# Reshaping an antibody interface on a BRCT domain-containing protein

The starting design is an antibody Fv set against a BRCT domain-containing protein from Streptosporangiaceae. The structures, and the effect of every replacement, are computed predictions that no experiment has confirmed.

Target sequence: MRRFELQPGDQVVFTGEMDDDREVWEGRARQAGYLPHPNVTKKVRLVVAADPDSLSGKARKARAYGIPIVTPHAFVGMLG

Starting design: VH: EVQLVESGGGLVQPGGSLRLSCAASGLTISLYAMSWVRQAPGKGLEWVSVFFGGNVTKNADSVKGRFTISRDNSKNTLYLQMNSLRAEDTAVYYCARDDSSLATLVWGQGTTVTVSS VL: DIQMTQSPSSLSASVGDRVTITCRASQSIDNDLNWYQQKPGKAPKLLIYAASKLGSGVPSRFSGSGSGTDFTLTISSLQPEDFAIYYCQEAYDRRSGLTFGPGTKVDIK

In silico complex, binder last:
């Protein structure tokens, strides 16, 4: 795997308090073809966290599974 | 209130074509992944096709090459173009919206397709 | 591909009975398991999501349990309106499509 890239249908988890409502963030993901997902599982491709160093259950599962964790700012950059 | 209303079902001969529509009200379909799920008489639920955002789609193997899902955002309508129809395509066809917050589906009421000679 | 099975395929029960239906996935799906109820001539209706969480407006006599590969739907006291077909559905690999169990028919005895 040379370069991380999301594909349509990939599952994305949002966690932590962000500057917009969760529905707005999830809407951005859906418009790009991704699927917001309520839980971190091994099938999740990306976690978007307000604090990537958070000790929240979702962030800890992402680290345990080796799932990338990015900030909301970085996620917006990935949408293009 | 949110409604998904399917139409376009009917009786068609094997090898024929049919186009199903799913008109949405109370929601903007361009904001959601949308699927078709079918149910043959007396049988279980079978996923048929999905329209993700970004104009990317995926079909079940059983209909690959024969069915095409599409969406017209200006009409808030999802379509399923069904070609080369076979008797085993006989089913009630449901339109379903992905409820991403729950990873569940919101269903329409279905439209019946009968493929018979 | 994830395959889903259900047991039993059908059962008969009396009003007031406790009913248990099981669902098995061919591989671990964590808790990404939904249950739907379908009455004759109607669209499926969500009962349980995330293996154990009750859908909106769903009576508390319905409950779900399990994780990984084995899941259970329980109706603590069967009511007349509960005679239906119950489907499990994996929500684990949503990019590959949707997979439903074959269904369990619950009939009145």
């Amino acid at each position: 795997m040379r370069r991380f890239e999301l594909q349509p249908g990939d599952q994305v988890v949002f966690t932590g308090e962000m500057d917009d409502d969760r529905e707005v963030w999830e809407g951005r993901a859906r418009q790009a073809g991704y699927l917001p997902h309520p839980n971190v599982t091994k099938k999740v491709r990306l976690v978007v966290a307000a604090d990537p160093d958070s000790l929240s259950g979702k962030a800890r599962k992402a680290r345990a599974y080796g799932i990338p964790i990015v900030t909301p700012h970085a996620f917006v950059g990935m949408l293009g | 209130e949110v409604q998904l209303v399917e139409s376009g079902g009917g009786l068609v001969q094997p090898g024929g074509s049919l186009r199903l529509s799913c008109a949405a009200s109370g929601l903007t379909i361009s904001l959601y992944a949308m699927s078709w799920v079918r149910q043959a008489p007396g049988k279980g639920l079978e996923w048929v096709s999905v329209f993700f955002g970004g104009n990317v789609t995926k079909n079940a193997d059983s209909v690959k090459g024969r069915f095409t899902i599409s969406r017209d955002n200006s009409k808030n309508t999802l379509y399923l173009q069904m070609n080369s129809l076979r008797a085993e395509d006989t089913a009630v066809y449901y339109c379903a919206r992905d409820d991403s917050s729950l990873a569940t589906l919101v269903w329409g009421q279905g439209t019946t397709v009968t493929v018979s000679s | 591909d994830i395959q889903m099975t259900q047991s039993p395929s059908s059962l008969s029960a009396s009003v007031g009975d406790r009913v248990t239906i099981t669902c098995r996935a061919s591989q671990s799906i964590d808790n990404d398991l939904n249950w739907y109820q379908q009455k004759p001539g109607k669209a499926p209706k969500l009962l349980i999501y995330a293996a154990s969480k009750l859908g909106s407006g769903v009576p508390s006599r319905f409950s779900g349990s399990g994780s990984g590969t084995d899941f259970t739907l329980t109706i603590s006291s069967l009511q007349p309106e509960d005679f239906a077909i119950y489907y499990c559905q994996e929500a684990y690999d949503r990019r590959s499509g949707l997979t439903f169990g074959p269904g369990t028919k619950v009939d009145i005895k």

Numbering runs sequentially along each chain, not by an antibody scheme. Binder residues are marked heavy or light, and all others belong to the target.

Heavy Leu31 and Tyr32 lie against the helix carrying Arg30, while heavy Phe52 covers Pro8, Gly9 and Leu35. The light chain's third binding loop runs past Gln11, with light Arg94 reaching Pro36 and His37, and light Tyr92 and Asp93 meeting Lys43.

## Heavy Ala33His, Gly54Lys and Leu102Lys with light Asp30Glu

The three heavy residues make only glancing contacts: Ala33 with Leu35, Gly54 with the stretch from Gln31 to Gly33, and Leu102 with Pro38. Light Asp30 rests on Thr41.

This variant comes out ahead in the prediction and becomes the best design so far. Heavy His33 packs against Arg30 and Leu35 and hydrogen-bonds to the Tyr34 backbone. Light Glu30, one carbon longer than aspartate, keeps Thr41 and adds hydrogen bonds to Tyr65 and the Lys42 backbone. Both lysines remain peripheral, while heavy Val56 leaves Pro8 and heavy Ser101 loses its bond to Glu26. The added reach at heavy 33 and light 30 may explain the gain, but neither is tested alone.

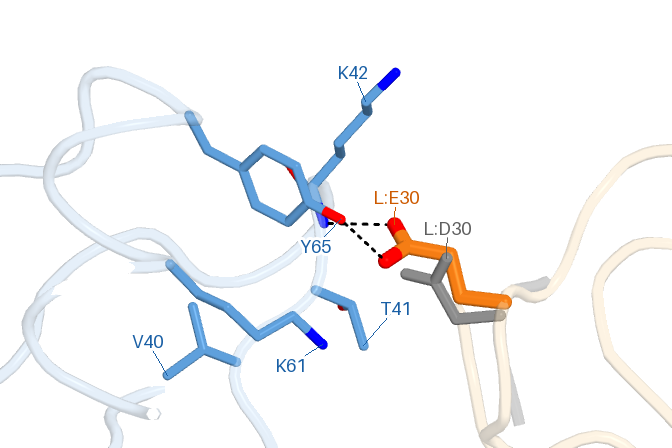
Light Asp30Glu near Thr41, Lys42, Lys61 and Tyr65, with the old side chain gray, the new one orange and target residues blue. Throughout, dashed lines are the polar contacts of just the one model drawn; the text counts only contacts that most of the models share.

## Heavy Phe52Leu

The ring of heavy Phe52 lies on Pro8 and Gly9. With leucine there, the prediction is essentially level, and the replacement is not kept. Leucine only grazes Gly9, Gly33 and Leu35, but heavy Val56 returns to Pro8, perhaps making up for the ring.

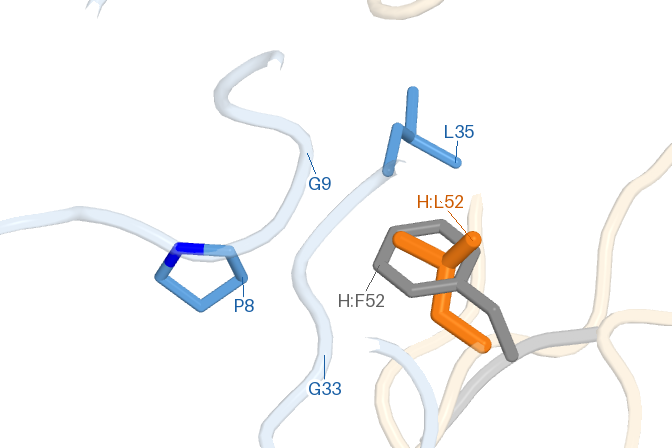
Heavy Phe52Leu beside Pro8, Gly9, Gly33 and Leu35.

## Heavy Ser30Gly with light Glu30Asp, Asp93Asn and Arg94Tyr

Heavy Ser30 brushes Gln31, light Glu30 bonds to Lys42 and Tyr65, and light Asp93 forms a salt bridge with Lys43. Light Arg94 lies on Leu35 and hydrogen-bonds to His37 and the Pro36 backbone, while its own backbone bonds to Gln11.

The variant falls far behind in the prediction, and no reliable pose emerges. Tyrosine cannot reproduce arginine's array of hydrogen-bond donors, which makes light 94 a suspect, but light 30 also loses reach and light 93 its charge.

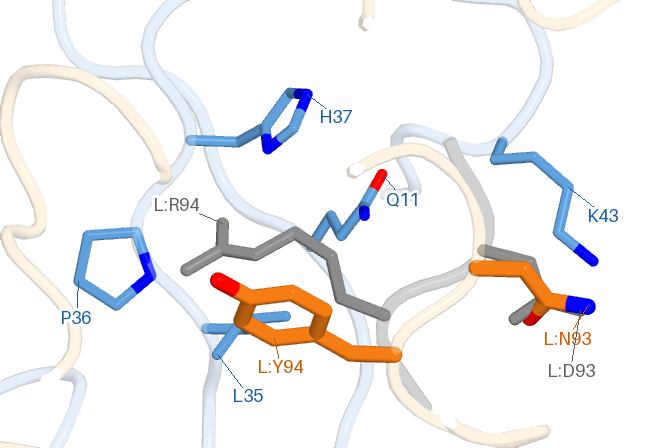
Light Arg94Tyr and Asp93Asn with Gln11, Leu35, Pro36, His37 and Lys43.

## Light Tyr92Asp

Light Tyr92 packs against Thr41 and Lys43, and its backbone bonds to Gln11. Aspartate here puts the design far behind in the prediction.

The backbone bond survives, and the new carboxylate pairs with Lys43. However, the Thr41 contact disappears and light Asp93 loses its own bridge to that lysine. The variant apparently gives up a broad packing surface merely to move a salt bridge along by one residue.

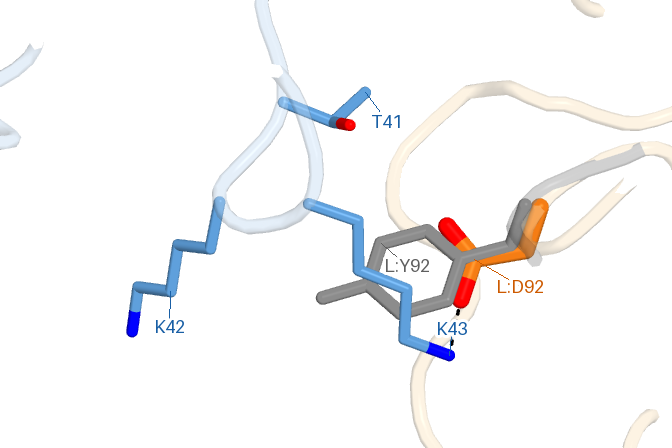
Light Tyr92Asp next to Thr41, Lys42 and Lys43.

## Heavy His33Met

Heavy His33 touches Arg30 and Leu35 and bonds to the Tyr34 backbone. Methionine makes no appreciable difference to the prediction, so histidine stays.

The new side chain keeps only Leu35, while light Arg95 gains a bond to the Pro8 backbone. The histidine's hydrogen bond therefore seems dispensable.

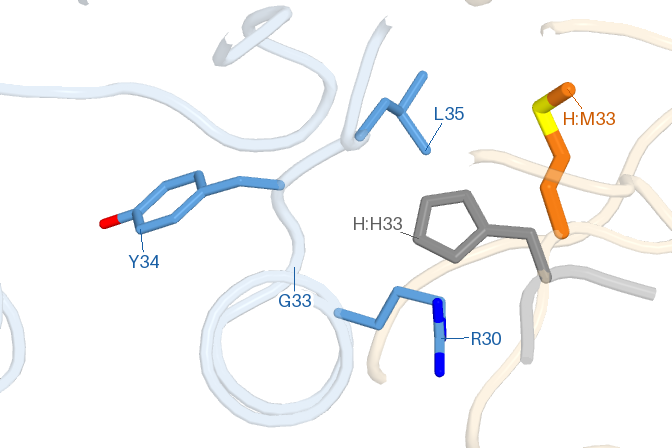
Heavy His33Met among Arg30, Gly33, Tyr34 and Leu35.

## Heavy Phe52Tyr and Gly53Arg

Heavy Phe52 covers Pro8 and Gly9, and heavy Gly53 sits lightly against Arg30, Gln31 and Gly33. Replacing both leaves the variant far behind, with no dependable predicted pose.

An arginine in place of glycine could crowd the helix end and bring positive charge close to Arg30. The tyrosine's added hydroxyl may also contribute.

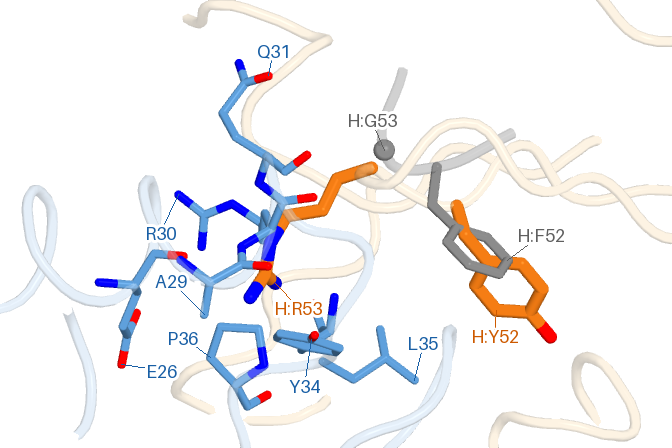
Heavy Gly53Arg and Phe52Tyr laid onto the earlier design's pose, near Glu26, Arg30, Gln31 and Leu35.

## Heavy Ser101Trp

In the best design so far, heavy Ser101 only skims Glu26 and Pro38. The tryptophan variant comes out far behind in the prediction.

Its ring packs on Glu26, and light Asn31 gains a hydrogen bond to Asn39, so the contacts alone do not explain the loss. Possibly the bulky ring shields the glutamate from water without adequately satisfying its charge.

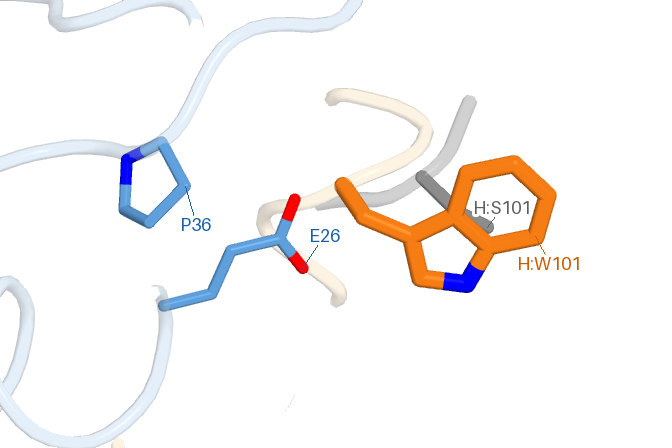
Heavy Ser101Trp beside Glu26 and Pro36.

## Heavy Ser30Gly and Gly53Leu with light Tyr92Leu and Arg94Lys

Heavy Ser30 and Gly53 graze the helix end around Gln31. Light Tyr92 covers Thr41 and Lys43, and light Arg94 links Gln11, Leu35, Pro36 and His37.

Together these replacements land far behind, and the prediction cannot place the antibody with confidence. Lysine keeps arginine's charge but lacks its flat, branched tip, and the leucines remove a ring at light 92 and add bulk at heavy 53. Any of these could be responsible.

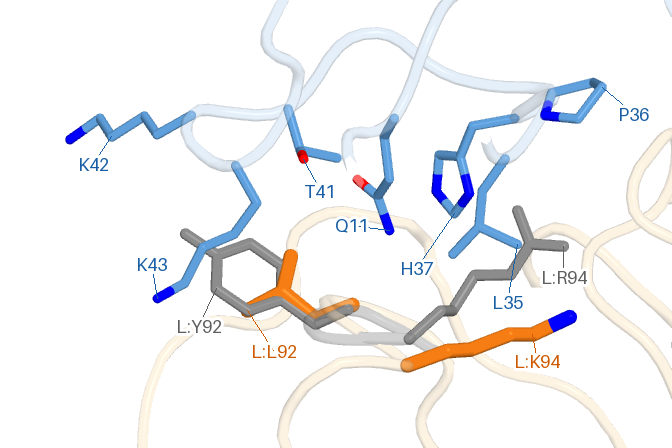
Light Tyr92Leu and Arg94Lys with Gln11, Pro36, His37, Thr41 and Lys43.

## Heavy Tyr32Met with light Asp93Leu

Heavy Tyr32 now bonds to Glu23 as well as lying on Arg30, and light Asp93 bridges to Lys43. The prediction hardly moves, and neither replacement is carried forward.

Methionine keeps just a faint touch on Arg30. Leucine packs on Lys43 without the charge pair, and light Arg94 loses its backbone bond to Gln11. That so much can go suggests these polar contacts are individually modest, as is common where water competes for them.

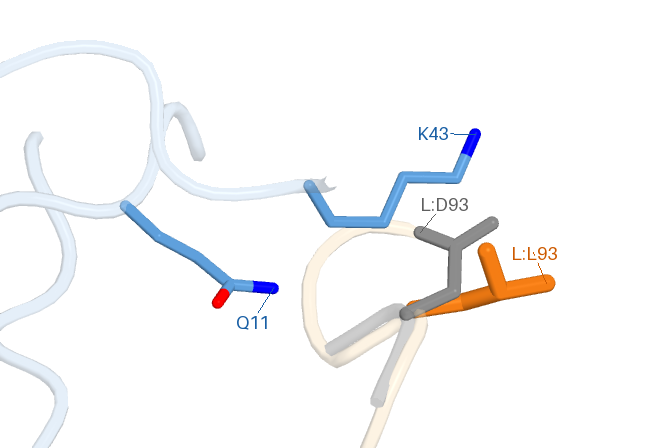
Light Asp93Leu near Gln11 and Lys43.

## Light Arg95Pro

Light Arg95 lies on Gly9 and forms a salt bridge with Asp10. Proline comes out ahead in the prediction, giving a new best design so far.

The bridge is gone, but the proline ring packs on both Gly9 and Leu35. Heavy Ser100 also gains a bond to Glu26, while light Asp93 stops packing on Lys43. A compact nonpolar ring probably suits this patch, and its restricted backbone may steady the loop beside light Arg94.

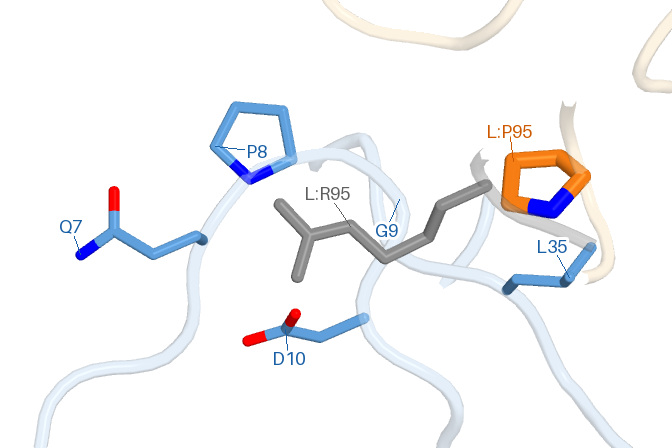
Light Arg95Pro with the Gln7 to Asp10 segment and Leu35.

## Heavy Lys54Arg

Heavy Lys54 has settled against Ala32. Arginine neither leads nor trails in the prediction, and lysine is retained. The new side chain merely brushes Gln31, consistent with an edge position where neither basic residue finds an acidic partner.

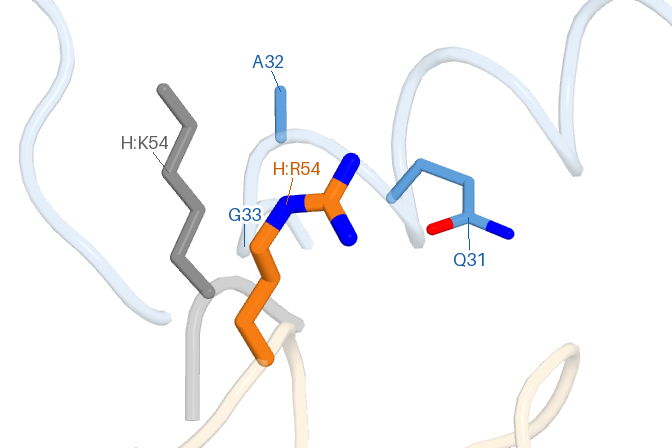
Heavy Lys54Arg by Gln31, Ala32 and Gly33.

## Heavy His33Glu and Lys54Leu with light Glu30Asn and Ala91Gln

Heavy His33 contacts Arg30, Tyr34 and Leu35, and heavy Lys54 rests on Ala32. Light Glu30 engages Thr41, Lys42 and Tyr65, while light Ala91 sits just within reach of Gln11 and His37.

The result is far behind the best design so far, without a trustworthy predicted pose. Plausible causes include a carboxylate against nonpolar Leu35, a shorter and uncharged light 30, and crowding at light 91, but this variant cannot separate them.

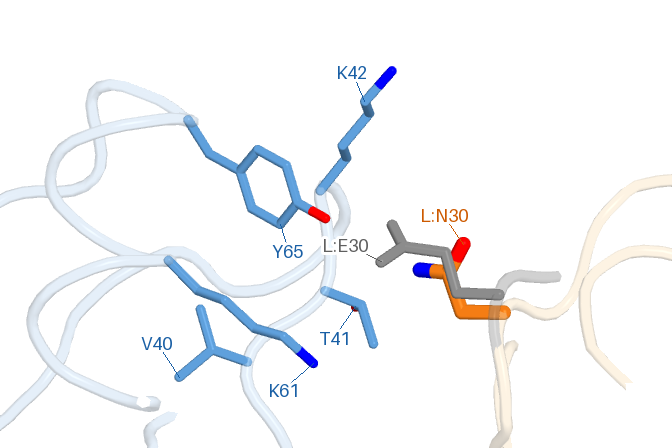
Light Glu30Asn near Thr41, Lys42, Lys61 and Tyr65.

## Heavy Leu31Ser with light Asp32Glu

Heavy Leu31 bonds to Arg30 through its backbone, and light Asp32 hydrogen-bonds to His37 and Asn39. The pair finishes about even in the prediction and is not adopted.

Serine preserves the backbone bond, and glutamate keeps both partners while adding contact with Thr41. The tolerance likely reflects how little the bonding groups change.

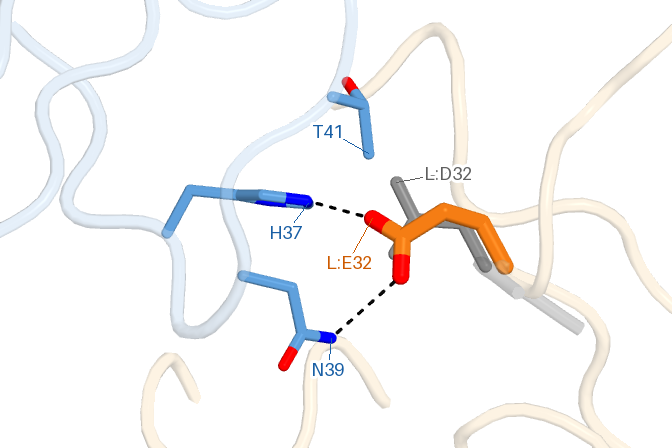
Light Asp32Glu with His37, Asn39 and Thr41.

## Heavy His33Val and Phe52Leu

Heavy His33 packs on Arg30 and Leu35 and bonds to the Tyr34 backbone, while heavy Phe52 covers Pro8 and Gly9. This variant moves ahead in the prediction, and both replacements are carried forward.

Valine retains the two packing contacts without the hydrogen bond, and leucine only skims Pro8, Gly9 and Gly33. No added contact explains the gain, though smaller side chains may let the surfaces settle together. The same leucine was neutral in an earlier background, but valine is never tested alone, so the credit belongs to the pair.

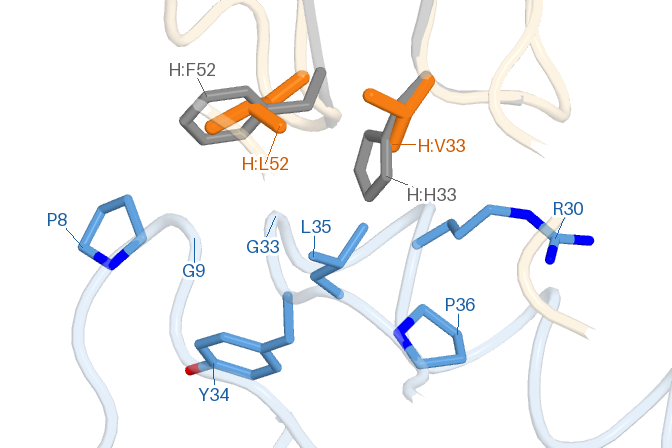
Heavy His33Val and Phe52Leu around Pro8, Gly9, Arg30, Tyr34 and Leu35.

## Heavy Ser30Arg, Leu31Tyr and Ser100Phe with light Tyr92Phe

Heavy Ser30 brushes Gln31, and heavy Leu31 makes its backbone bond to Arg30. Heavy Ser100 bonds to Glu26 and Arg30 and touches Pro36, while light Tyr92 contacts Gln11, Thr41 and Lys43.

In the prediction, this combination drops far behind. Heavy Arg30 stays peripheral, heavy Tyr31 adds packing on Gln31, and light Phe92 keeps the tyrosine's contacts. Heavy Phe100 packs on Arg30 and Pro36 but forfeits both hydrogen bonds, and heavy Val33 loses Arg30. A large ring between charged target residues is a likely liability, although it is not isolated here.

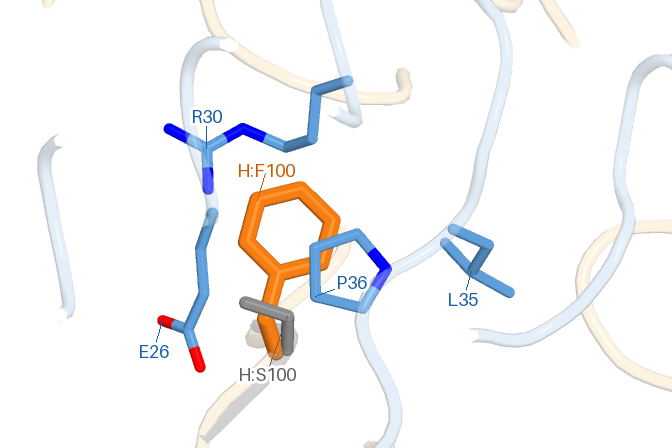
Heavy Ser100Phe among Glu26, Arg30, Leu35 and Pro36.

## The overall best design

The best design carries heavy Ala33Val, Phe52Leu, Gly54Lys and Leu102Lys with light Asp30Glu and Arg95Pro. It comes out far ahead of the start, with a confidently predicted interface in which light Glu30 also forms a salt bridge with Lys61.

Final design: VH: EVQLVESGGGLVQPGGSLRLSCAASGLTISLYVMSWVRQAPGKGLEWVSVFLGKNVTKNADSVKGRFTISRDNSKNTLYLQMNSLRAEDTAVYYCARDDSSKATLVWGQGTTVTVSS VL: DIQMTQSPSSLSASVGDRVTITCRASQSIENDLNWYQQKPGKAPKLLIYAASKLGSGVPSRFSGSGSGTDFTLTISSLQPEDFAIYYCQEAYDRPSGLTFGPGTKVDIK

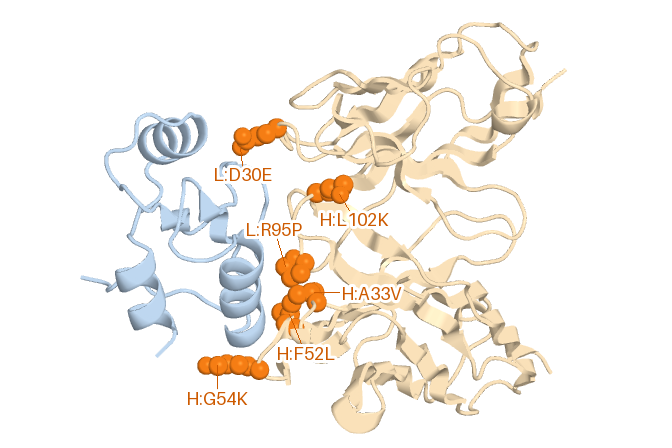
The whole final complex, with the target pale blue, the binder pale orange and side chains that differ from the start as orange spheres.

## What this target wants from a binder

The predictions favor compact nonpolar side chains around Leu35 and Gly9: proline at light 95, and valine at heavy 33 paired with leucine at heavy 52. Along the loop from Pro36 to Lys43, they favor arginine at light 94, an acid at light 32, tyrosine at light 92 and a glutamate at light 30 that reaches Lys61 and Tyr65. The case for light 30 and 94 rests on contacts and combined replacements.

Beside Glu26 and Arg30, the predictions favor small polar residues, namely serine at heavy 100 and 101. The clearest things to avoid are tryptophan at heavy 101 and aspartate at light 92. Enlarging heavy Gly53 or Ser100 also looks risky, though each is tried only alongside other changes. Heavy 31, 32 and 54 and light 93 allow some latitude. Across this surface, fit appears to matter more for predicted binding than an extra charge pair.